# Designing an antibody against a PqqD family protein

The target is a PqqD family protein from Chloroflexota: MLTLDTYIVPSPAAIGQLLEREAVVMLPQQGTVKVLNEVGARIWTLADGTRTAGAIAAIICTEYDTDLPQAETDVLLFGNELARHGIIAIHGPNATSC

The starting antibody Fv, numbered sequentially along each chain: VH: QVQLQESGPGLVKPSETLSLTCTVSGGSISGGLSLWGWIRQPPGKGLEWIGSILNLRLTLYNPSLKSRVTISVDTSKNQFSLKMNSMTAADTAVYYCARGSLGERGEEYRINDPYFDYWGQGTLVTVSS VL: QSALTQPPSVSGAPGQRVAISCTGSSANIGAGYYVHWYQQLPRTAPKLLIYGNSNRPSGVPDRFSGSQSGTSASLVITGLQPEDEADYFCQSFDKSISSQVFGTGTKVTVL

Modelled complex:
């Protein structure tokens, strides 16, 4: 379960590509493709393992017309959805590397 | 409207490599979510899928042909290509290039539900015996 | 030995109804993969006729319809016309061989 202190990294099973402001994320083992809209693509790009969900939300709050509580809610909901689809992996603050 | 045209040799010697190119006009090969495929048809027979390239990144091949097939893209020429090694008489067929679309189910696109909505005219490739 | 089997031929008089079956298995149609249909007029490339089991692309007359049930699919042509004389192929994915597959093909003859 994703919290604001959780680090987010890309899943090695996903092949992602930015196209303009959207992201195309291919999941060959599942046989599916997800298309992320502009905000979703930005969140996915920021989820490189160096940022917590809270840090991502702060960036989204500065880049888009939203407030911090809403950005935090959106990042947590969206991040949990990406994790459920195998697009990202979650590393908690208590987890050692790998 | 997207149009596709195959080009390449009509005659190939046994054991040699077939090289075909599909030129796309009326649209970009690199736009959005894209699928580009090769299908062949031996004279008087049915259709066989050779392979496709999804979003210019993920190649998908018919496993029975995979060991000798390569699909590649040249975005600067708006083209995609088929290379098939070790040709035999059984490979004599009309070769089609095609544009595909993925089937959509709910919020996802399915890699395994493609359909091909635009086809080239086809080019006959004969492998001399 | 094709994963999708069709009758080799069907025929009908102008104005009549013909149906073309596409018989699959639990590895393809029965696993929930879509069925698509193509028309191939003599000496021409295939043309998409039906996609996603039952959807008609723009420009395909409504006398063509598709359906799927269980492990099989059907293409129906009502009001048969001379220009419908062609070969018809179904297509789906077969997970047992991990490949797109086309049906064996059906020649429609207009009497």
């Amino acid at each position: 379960m994703l919290t604001l202190d959780t680090y987010i990294v890309p899943s090695p099973a996903a092949i992602g590509q930015l196209l303009e402001r959207e992201a195309v994320v291919m999941l060959p083992q599942q046989g599916t493709v997800k298309v992320l809209n502009e905000v979703g693509a930005r969140i996915w790009t920021l989820a490189d393992g160096t940022r917590t969900a809270g840090a991502i939300a702060a960036i989204i709050c500065t880049e888009y017309d939203t407030d911090l509580p809403q950005a935090e809610t959106d990042v947590l909901l969206f991040g949990n959805e990406l994790a459920r689809h195998g697009i990202i992996a979650i590393h908690g603050p208590n987890a050692t590397s790998c | 409207q997207v149009q596709l045209q195959e080009s390449g040799p009509g005659l190939v010697k046994p054991s040699e490599t077939l090289s075909l190119t599909c030129t796309v006009s009326g649209g970009s090969i690199s736009g959005g979510l894209s699928l580009w495929g090769w299908i062949r048809q031996p004279p008087g027979k049915g259709l066989e899928w050779i392979g496709s390239i999804l979003n210019l990144r993920l190649t998908l091949y018919n496993p029975s042909l995979k060991s000798r097939v390569t699909i590649s893209v040249d975005t600067s020429k708006n083209q995609f290509s088929l290379k098939m090694n070790s040709m035999t008489a059984a490979d004599t067929a009309v070769y089609y290039c095609a544009r595909g679309s993925l089937g959509e189910r709910g919020e996802e696109y399915r890699i395994n539900d493609p359909y091909f909505d635009y086809w080239g005219q086809g080019t006959l490739v004969t492998v001399s015996s | 030995q094709s994963a999708l089997t069709q009758p080799p031929s069907v025929s009908g008089a102008p104005g009549q109804r013909v149906a073309i079956s596409c018989t699959g298995s639990s590895a393809n149609i029965g696993a929930g993969y879509y069925v698509h249909w193509y028309q191939q007029l003599p000496r021409t490339a295939p043309k998409l006729l039906i996609y996603g089991n039952s959807n008609r692309p723009s420009g395909v007359p409504d006398r063509f319809s598709g359906s799927q049930s269980g492990t099989s699919a059907s293409l129906v042509i009502t009001g048969l016309q001379p220009e419908d004389e062609a070969d018809y192929f179904c297509q789906s994915f077969d997970k047992s061989i991990s490949s797109q597959v086309f049906g064996t093909g059906t020649k429609v003859t207009v009497l």

All structures and binding effects here are computed, not measured, and may be mistaken.

## 1. What do Tyr109Phe and Arg110His do?

In CDR-H3, heavy-chain Tyr109 forms a backbone-to-backbone hydrogen bond with target Val33 and packs against Val35, while heavy-chain Arg110 grazes target Gly31 and Thr32. The mutations are predicted to be tolerated, and the baseline stays. The contacts persist, suggesting the tyrosine hydroxyl is dispensable.

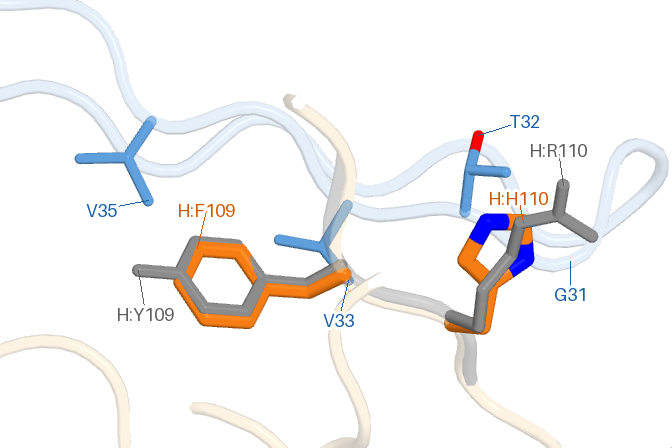
Tyr109Phe and Arg110His near target Gly31, Thr32, Val33 and Val35, with old side chains gray, new ones orange and the target blue. Dashes in these pictures mark polar contacts in a single prediction; only those that persist from model to model count as bonds in the text.

## 2. What about Tyr109Arg with Ile111Val?

Heavy-chain Tyr109 lies against target Val35; heavy-chain Ile111 covers target Gly31, Thr32 and Val33, bonding backbone to backbone with Gly31. This variant is far less likely to bind, by the model, and finds no reliable pose. Added charge or lost hydrophobic bulk could be responsible.

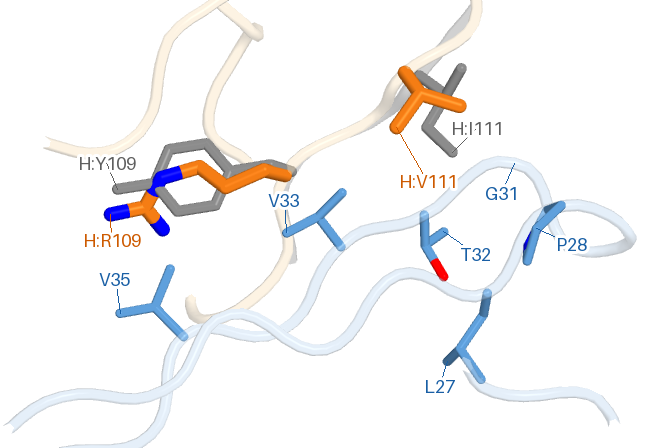
Tyr109Arg and Ile111Val near target Gly31, Val33 and Val35.

## 3. How does Arg110His fare with Pro114Gln?

Heavy-chain Arg110 only brushes the target, and heavy-chain Pro114 makes no lasting contact. The pair is predicted to be advantageous and becomes the baseline. Neither position gains contacts, but heavy-chain Leu33 now reaches target Val33. The loop may settle differently, though neither mutation can be credited alone.

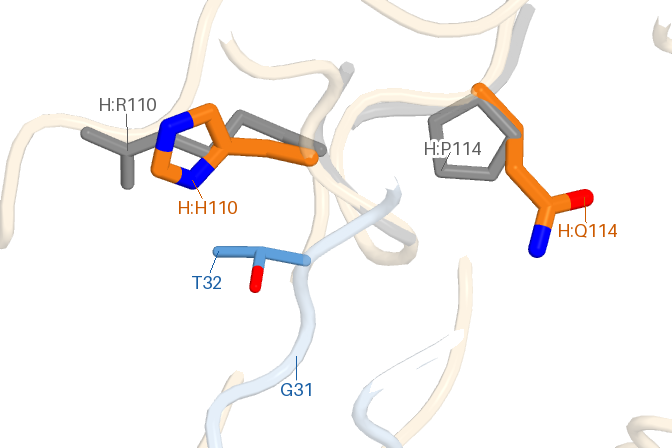
Arg110His and Pro114Gln, with target Gly31 and Thr32.

## 4. What happens with Leu33Ile and Tyr109Glu?

Heavy-chain Leu33, in CDR-H1, rests on target Val24 and Val33, and heavy-chain Tyr109 on target Val35. By the model, this variant is less likely to bind. The isoleucine trades target Val33 for Val35, while the glutamate keeps the backbone bond but loses its packing. A new salt bridge from heavy-chain Glu108 to target Lys34 apparently cannot compensate.

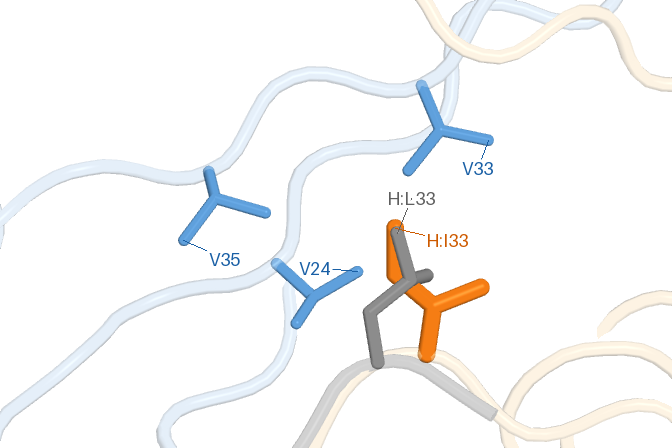
Leu33Ile beside target Val24, Val33 and Val35.

## 5. What does Leu102Tyr change?

Heavy-chain Leu102, in CDR-H3, just skims target Val33. The mutation is predicted to be damaging. The tyrosine packs against that valine, and heavy-chain Glu108 pairs with target Lys34, but heavy-chain Leu33 loses the valine and heavy-chain Asn55 its hydrogen bond to target Gln17. The ring may displace useful neighbors.

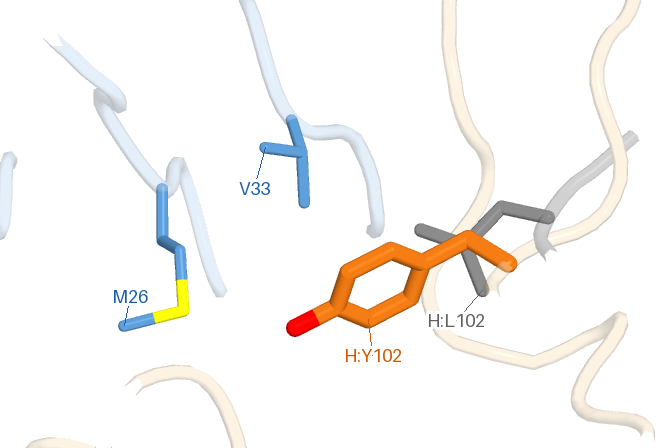
Leu102Tyr near target Met26 and Val33.

## 6. How do Asn55Asp and Tyr109Val combine?

Heavy-chain Asn55, in CDR-H2, hydrogen-bonds to target Gln17 and touches Val24 and Met26; heavy-chain Tyr109 covers target Val35. The prediction is severely damaging, with no dependable pose. Aspartate replaces a hydrogen-bond donor with a charge and valine removes the ring, so either could matter.

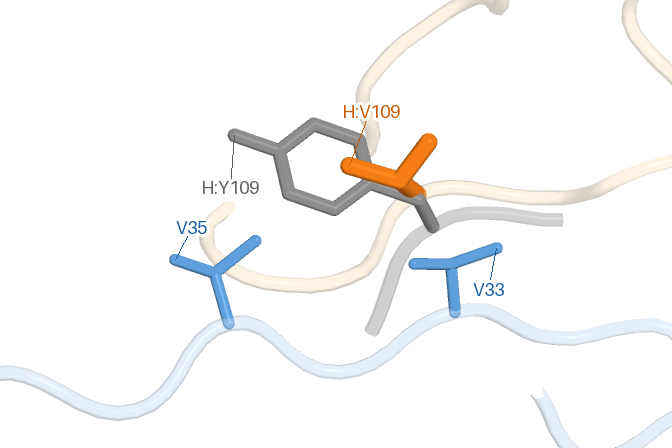
Tyr109Val beside target Val33 and Val35.

## 7. What about Leu33Val with Asn55Pro?

Heavy-chain Leu33 sits on target Val24 and Val33, and heavy-chain Asn55 bonds to target Gln17. The variant is less likely to bind, by the model. The shorter valine keeps only Val24, proline cannot make the hydrogen bond, and heavy-chain Leu54 leaves target Met26. Fresh contacts from heavy-chain Leu56 seem a poor substitute.

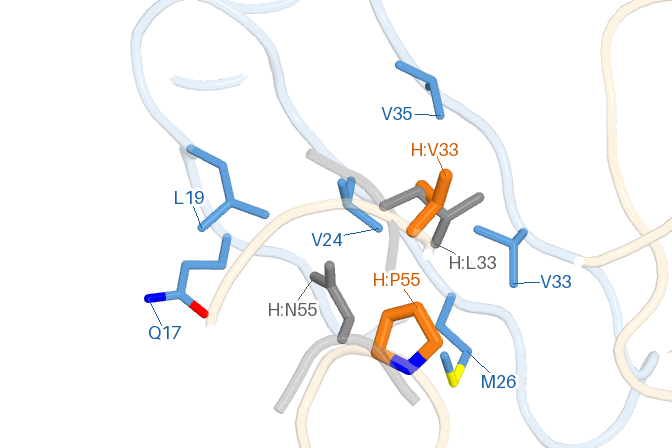
Leu33Val and Asn55Pro near target Gln17, Val24, Met26 and Val33.

## 8. What is the effect of Leu33Asp?

Here heavy-chain Leu33, with its contacts to target Val24 and Val33, changes alone. Aspartate is predicted to be highly damaging, and no convincing pose emerges. Burying a charge against valines probably costs too much, since they cannot replace the water it gives up.

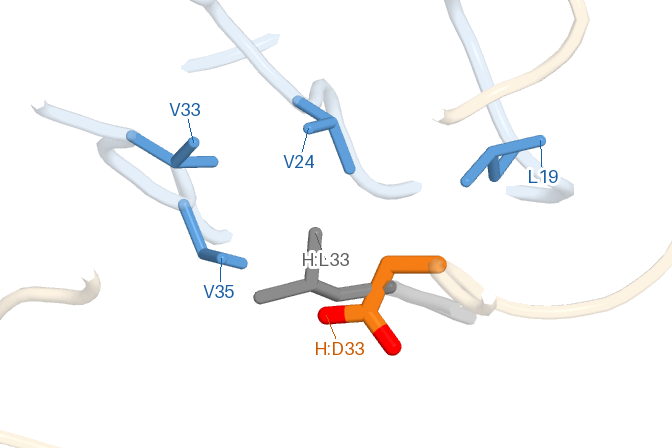
Leu33Asp near target Leu19, Val24, Val33 and Val35.

## 9. Does Leu56Asn matter?

Heavy-chain Leu56, in CDR-H2, has no consistent target contact. With asparagine, the antibody is more likely to bind, by the model, and this becomes the baseline. The contacts offer no explanation: Asn56 also stays clear, while heavy-chain Leu33 loses target Val33 and heavy-chain Asn55 loses target Val24.

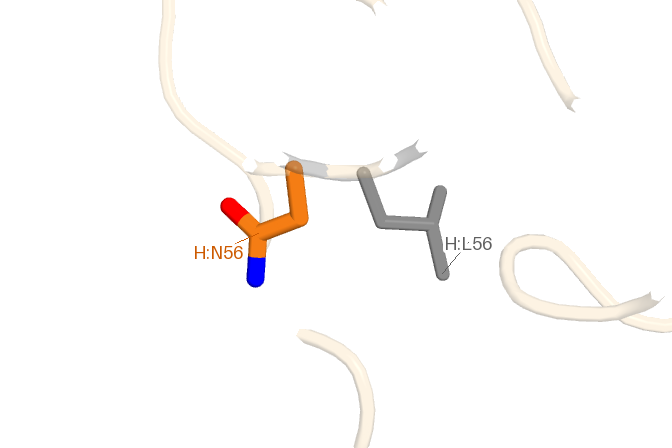
Leu56Asn, with no target residue close enough to draw.

## 10. What does Glu108Leu do?

Heavy-chain Glu108, in CDR-H3, lies against target Thr32 and Lys34. Leucine is predicted to be advantageous and joins the baseline. It keeps both contacts and adds target His85, although heavy-chain Ile111 lets go of Thr32. Lysine has a long hydrocarbon stem, so this spot may reward nonpolar packing over an opposite charge.

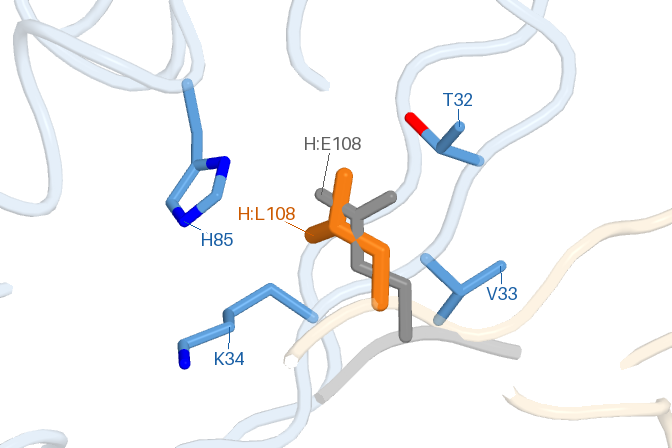
Glu108Leu among target Thr32, Lys34 and His85.

## 11. What follows from Leu102Gly and Leu108Ile?

Heavy-chain Leu102 lightly touches target Val33, while heavy-chain Leu108 packs against target Thr32, Lys34 and His85. By the model, the variant is much less likely to bind, and its pose is unresolved. Glycine might loosen the loop, or isoleucine might fit poorly.

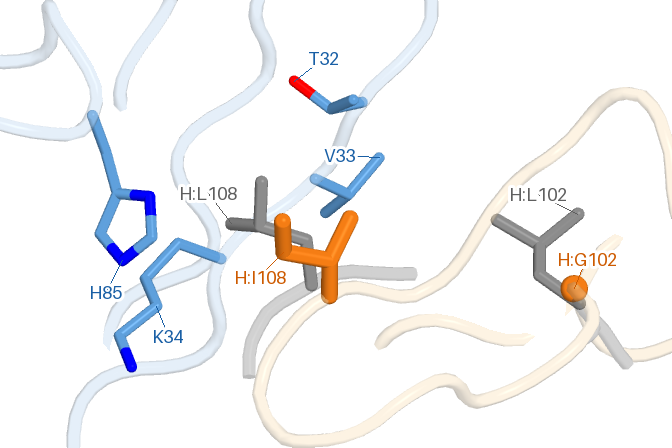
Leu102Gly and Leu108Ile laid onto the earlier pose, near target Thr32, Val33, Lys34 and His85.

## 12. How about Arg57Gly with Leu58Gln?

In CDR-H2, heavy-chain Arg57 leans on target Gln17 and Met26, and heavy-chain Leu58 on target Met26 and Pro28. Together the mutations are predicted to be very damaging. Glycine loses contact, glutamine keeps only Met26, and the pose shifts, breaking the salt bridge between heavy-chain Glu107 and target Lys34. Weaker packing around Met26 plausibly unseats the antibody.

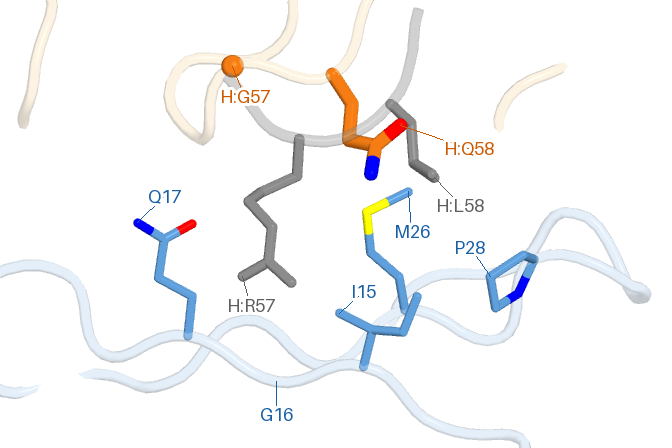
Arg57Gly and Leu58Gln near target Gln17, Met26 and Pro28.

## 13. What does Leu58Phe bring?

Heavy-chain Leu58 spans target Met26 and Pro28. Phenylalanine makes binding far less likely, by the model. The ring trades Pro28 for target Ile15, heavy-chain Asn55 loses its backbone bond to target Gln17, and the salt bridge to target Lys34 breaks. Shape evidently matters here as well as hydrophobicity.

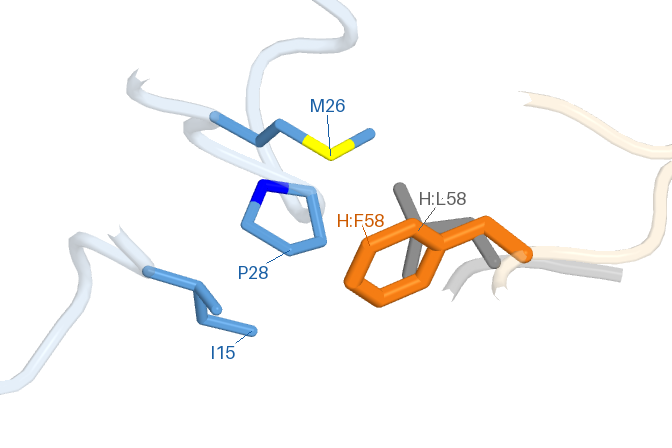
Leu58Phe beside target Ile15, Met26 and Pro28.

## 14. What does Leu108Ile do alone?

Heavy-chain Leu108 touches target Thr32, Lys34 and His85. Its isomer is predicted to be strongly damaging. Isoleucine retains Lys34 and His85 but loses Thr32, perhaps because it branches closer to the backbone. This mutation could by itself account for the outcome of variant 11.

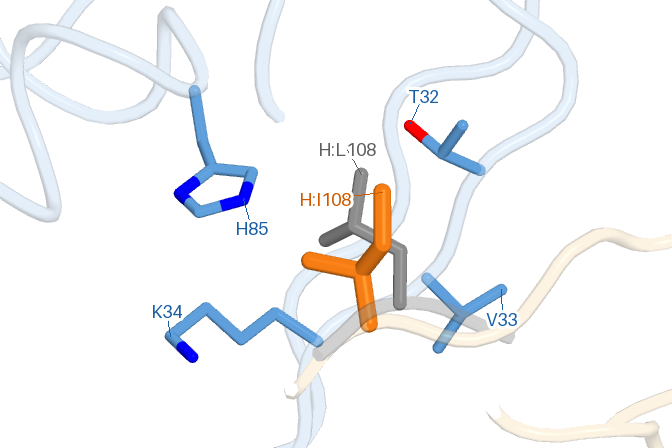
Leu108Ile among target Thr32, Lys34 and His85.

## 15. How does Asn55Ser compare?

Heavy-chain Asn55 now bonds to target Gln17 through both backbone and side chain, and packs against Met26. The serine variant is less likely to bind, by the model. Serine merely brushes target Gln17, Leu19 and Val24, probably too short to replace the amide, and a new bond from heavy-chain Arg57 to target Gly16 does not make up the difference.

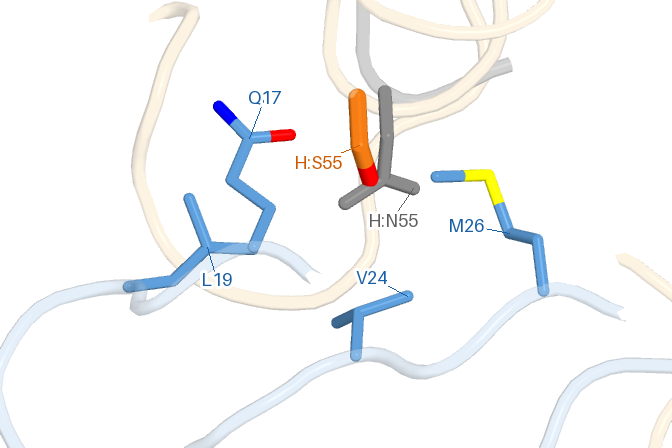
Asn55Ser near target Gln17, Leu19, Val24 and Met26.

## 16. What about Leu108Phe with Tyr109Phe?

Heavy-chain Leu108 meets target Thr32, Lys34 and His85, while heavy-chain Tyr109 holds target Val33 and Val35. Both mutations together are predicted to be tolerated, leaving the baseline unchanged. Their contacts are preserved, suggesting that position 108 has room for a ring, which, like leucine, branches away from the backbone.

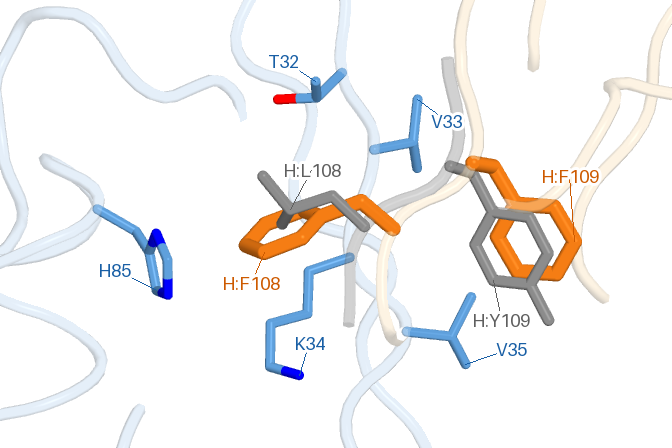
Leu108Phe and Tyr109Phe near target Thr32, Lys34, Val35 and His85.

## 17. What happens with Leu54Tyr?

Heavy-chain Leu54, in CDR-H2, packs against target Met26. Tyrosine is predicted to be severely damaging. It only grazes target Val24, while heavy-chain Asn55 and Arg57 lose Met26 and heavy-chain Leu58 loses target Pro28. The larger ring seems to push the loop out of place.

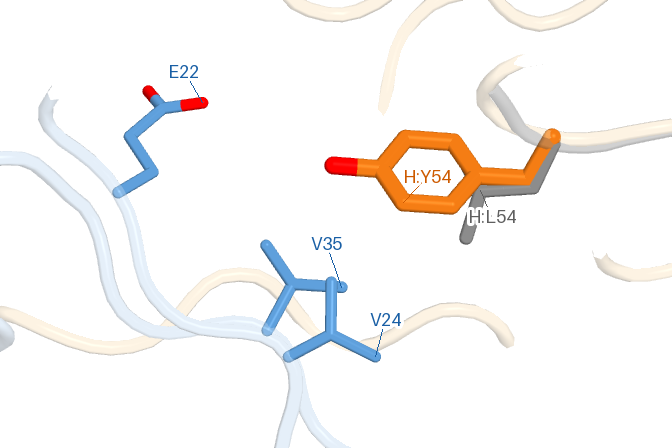
Leu54Tyr near target Glu22, Val24 and Val35, with the old binder laid onto the new pose.

## What does this target want?

The best design is variant 10, carrying heavy-chain Leu56Asn, Glu108Leu, Arg110His and Pro114Gln. By the model, it is far more likely to bind than the starting antibody.

Its sequence: VH: QVQLQESGPGLVKPSETLSLTCTVSGGSISGGLSLWGWIRQPPGKGLEWIGSILNNRLTLYNPSLKSRVTISVDTSKNQFSLKMNSMTAADTAVYYCARGSLGERGELYHINDQYFDYWGQGTLVTVSS VL: QSALTQPPSVSGAPGQRVAISCTGSSANIGAGYYVHWYQQLPRTAPKLLIYGNSNRPSGVPDRFSGSQSGTSASLVITGLQPEDEADYFCQSFDKSISSQVFGTGTKVTVL

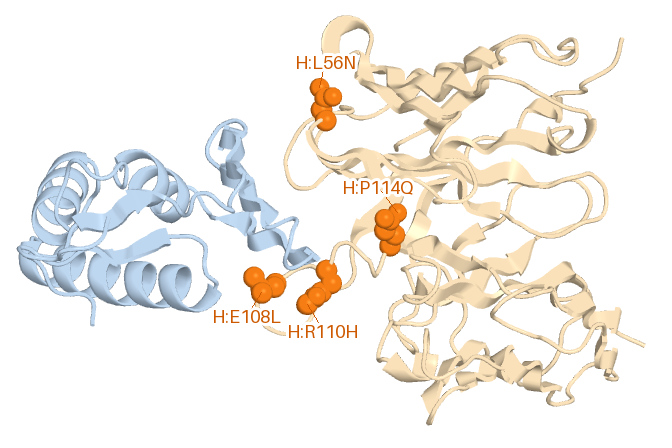
The final complex, with the target pale blue, the binder pale orange and changed side chains as orange spheres.

The predictions favor an interface carried by two heavy-chain loops. In CDR-H2, Leu54 and Leu58 supply closely fitted aliphatic side chains around target Met26, joined by Arg57, while the neutral amide of Asn55 bonds to target Gln17.

In CDR-H3, heavy-chain Tyr109 and Ile111 make backbone bonds to target Val33 and Gly31, and heavy-chain Glu107 pairs with target Lys34. The model favors an aromatic ring at heavy-chain position 109 and leucine at 108, where phenylalanine also appears acceptable.

On the heavy chain, the predictions argue against rings at 54, 58 and 102, aspartate at 33, serine at 55 and isoleucine at 108. Hydrophobic side chains appear to help only where their shape preserves the neighboring contacts.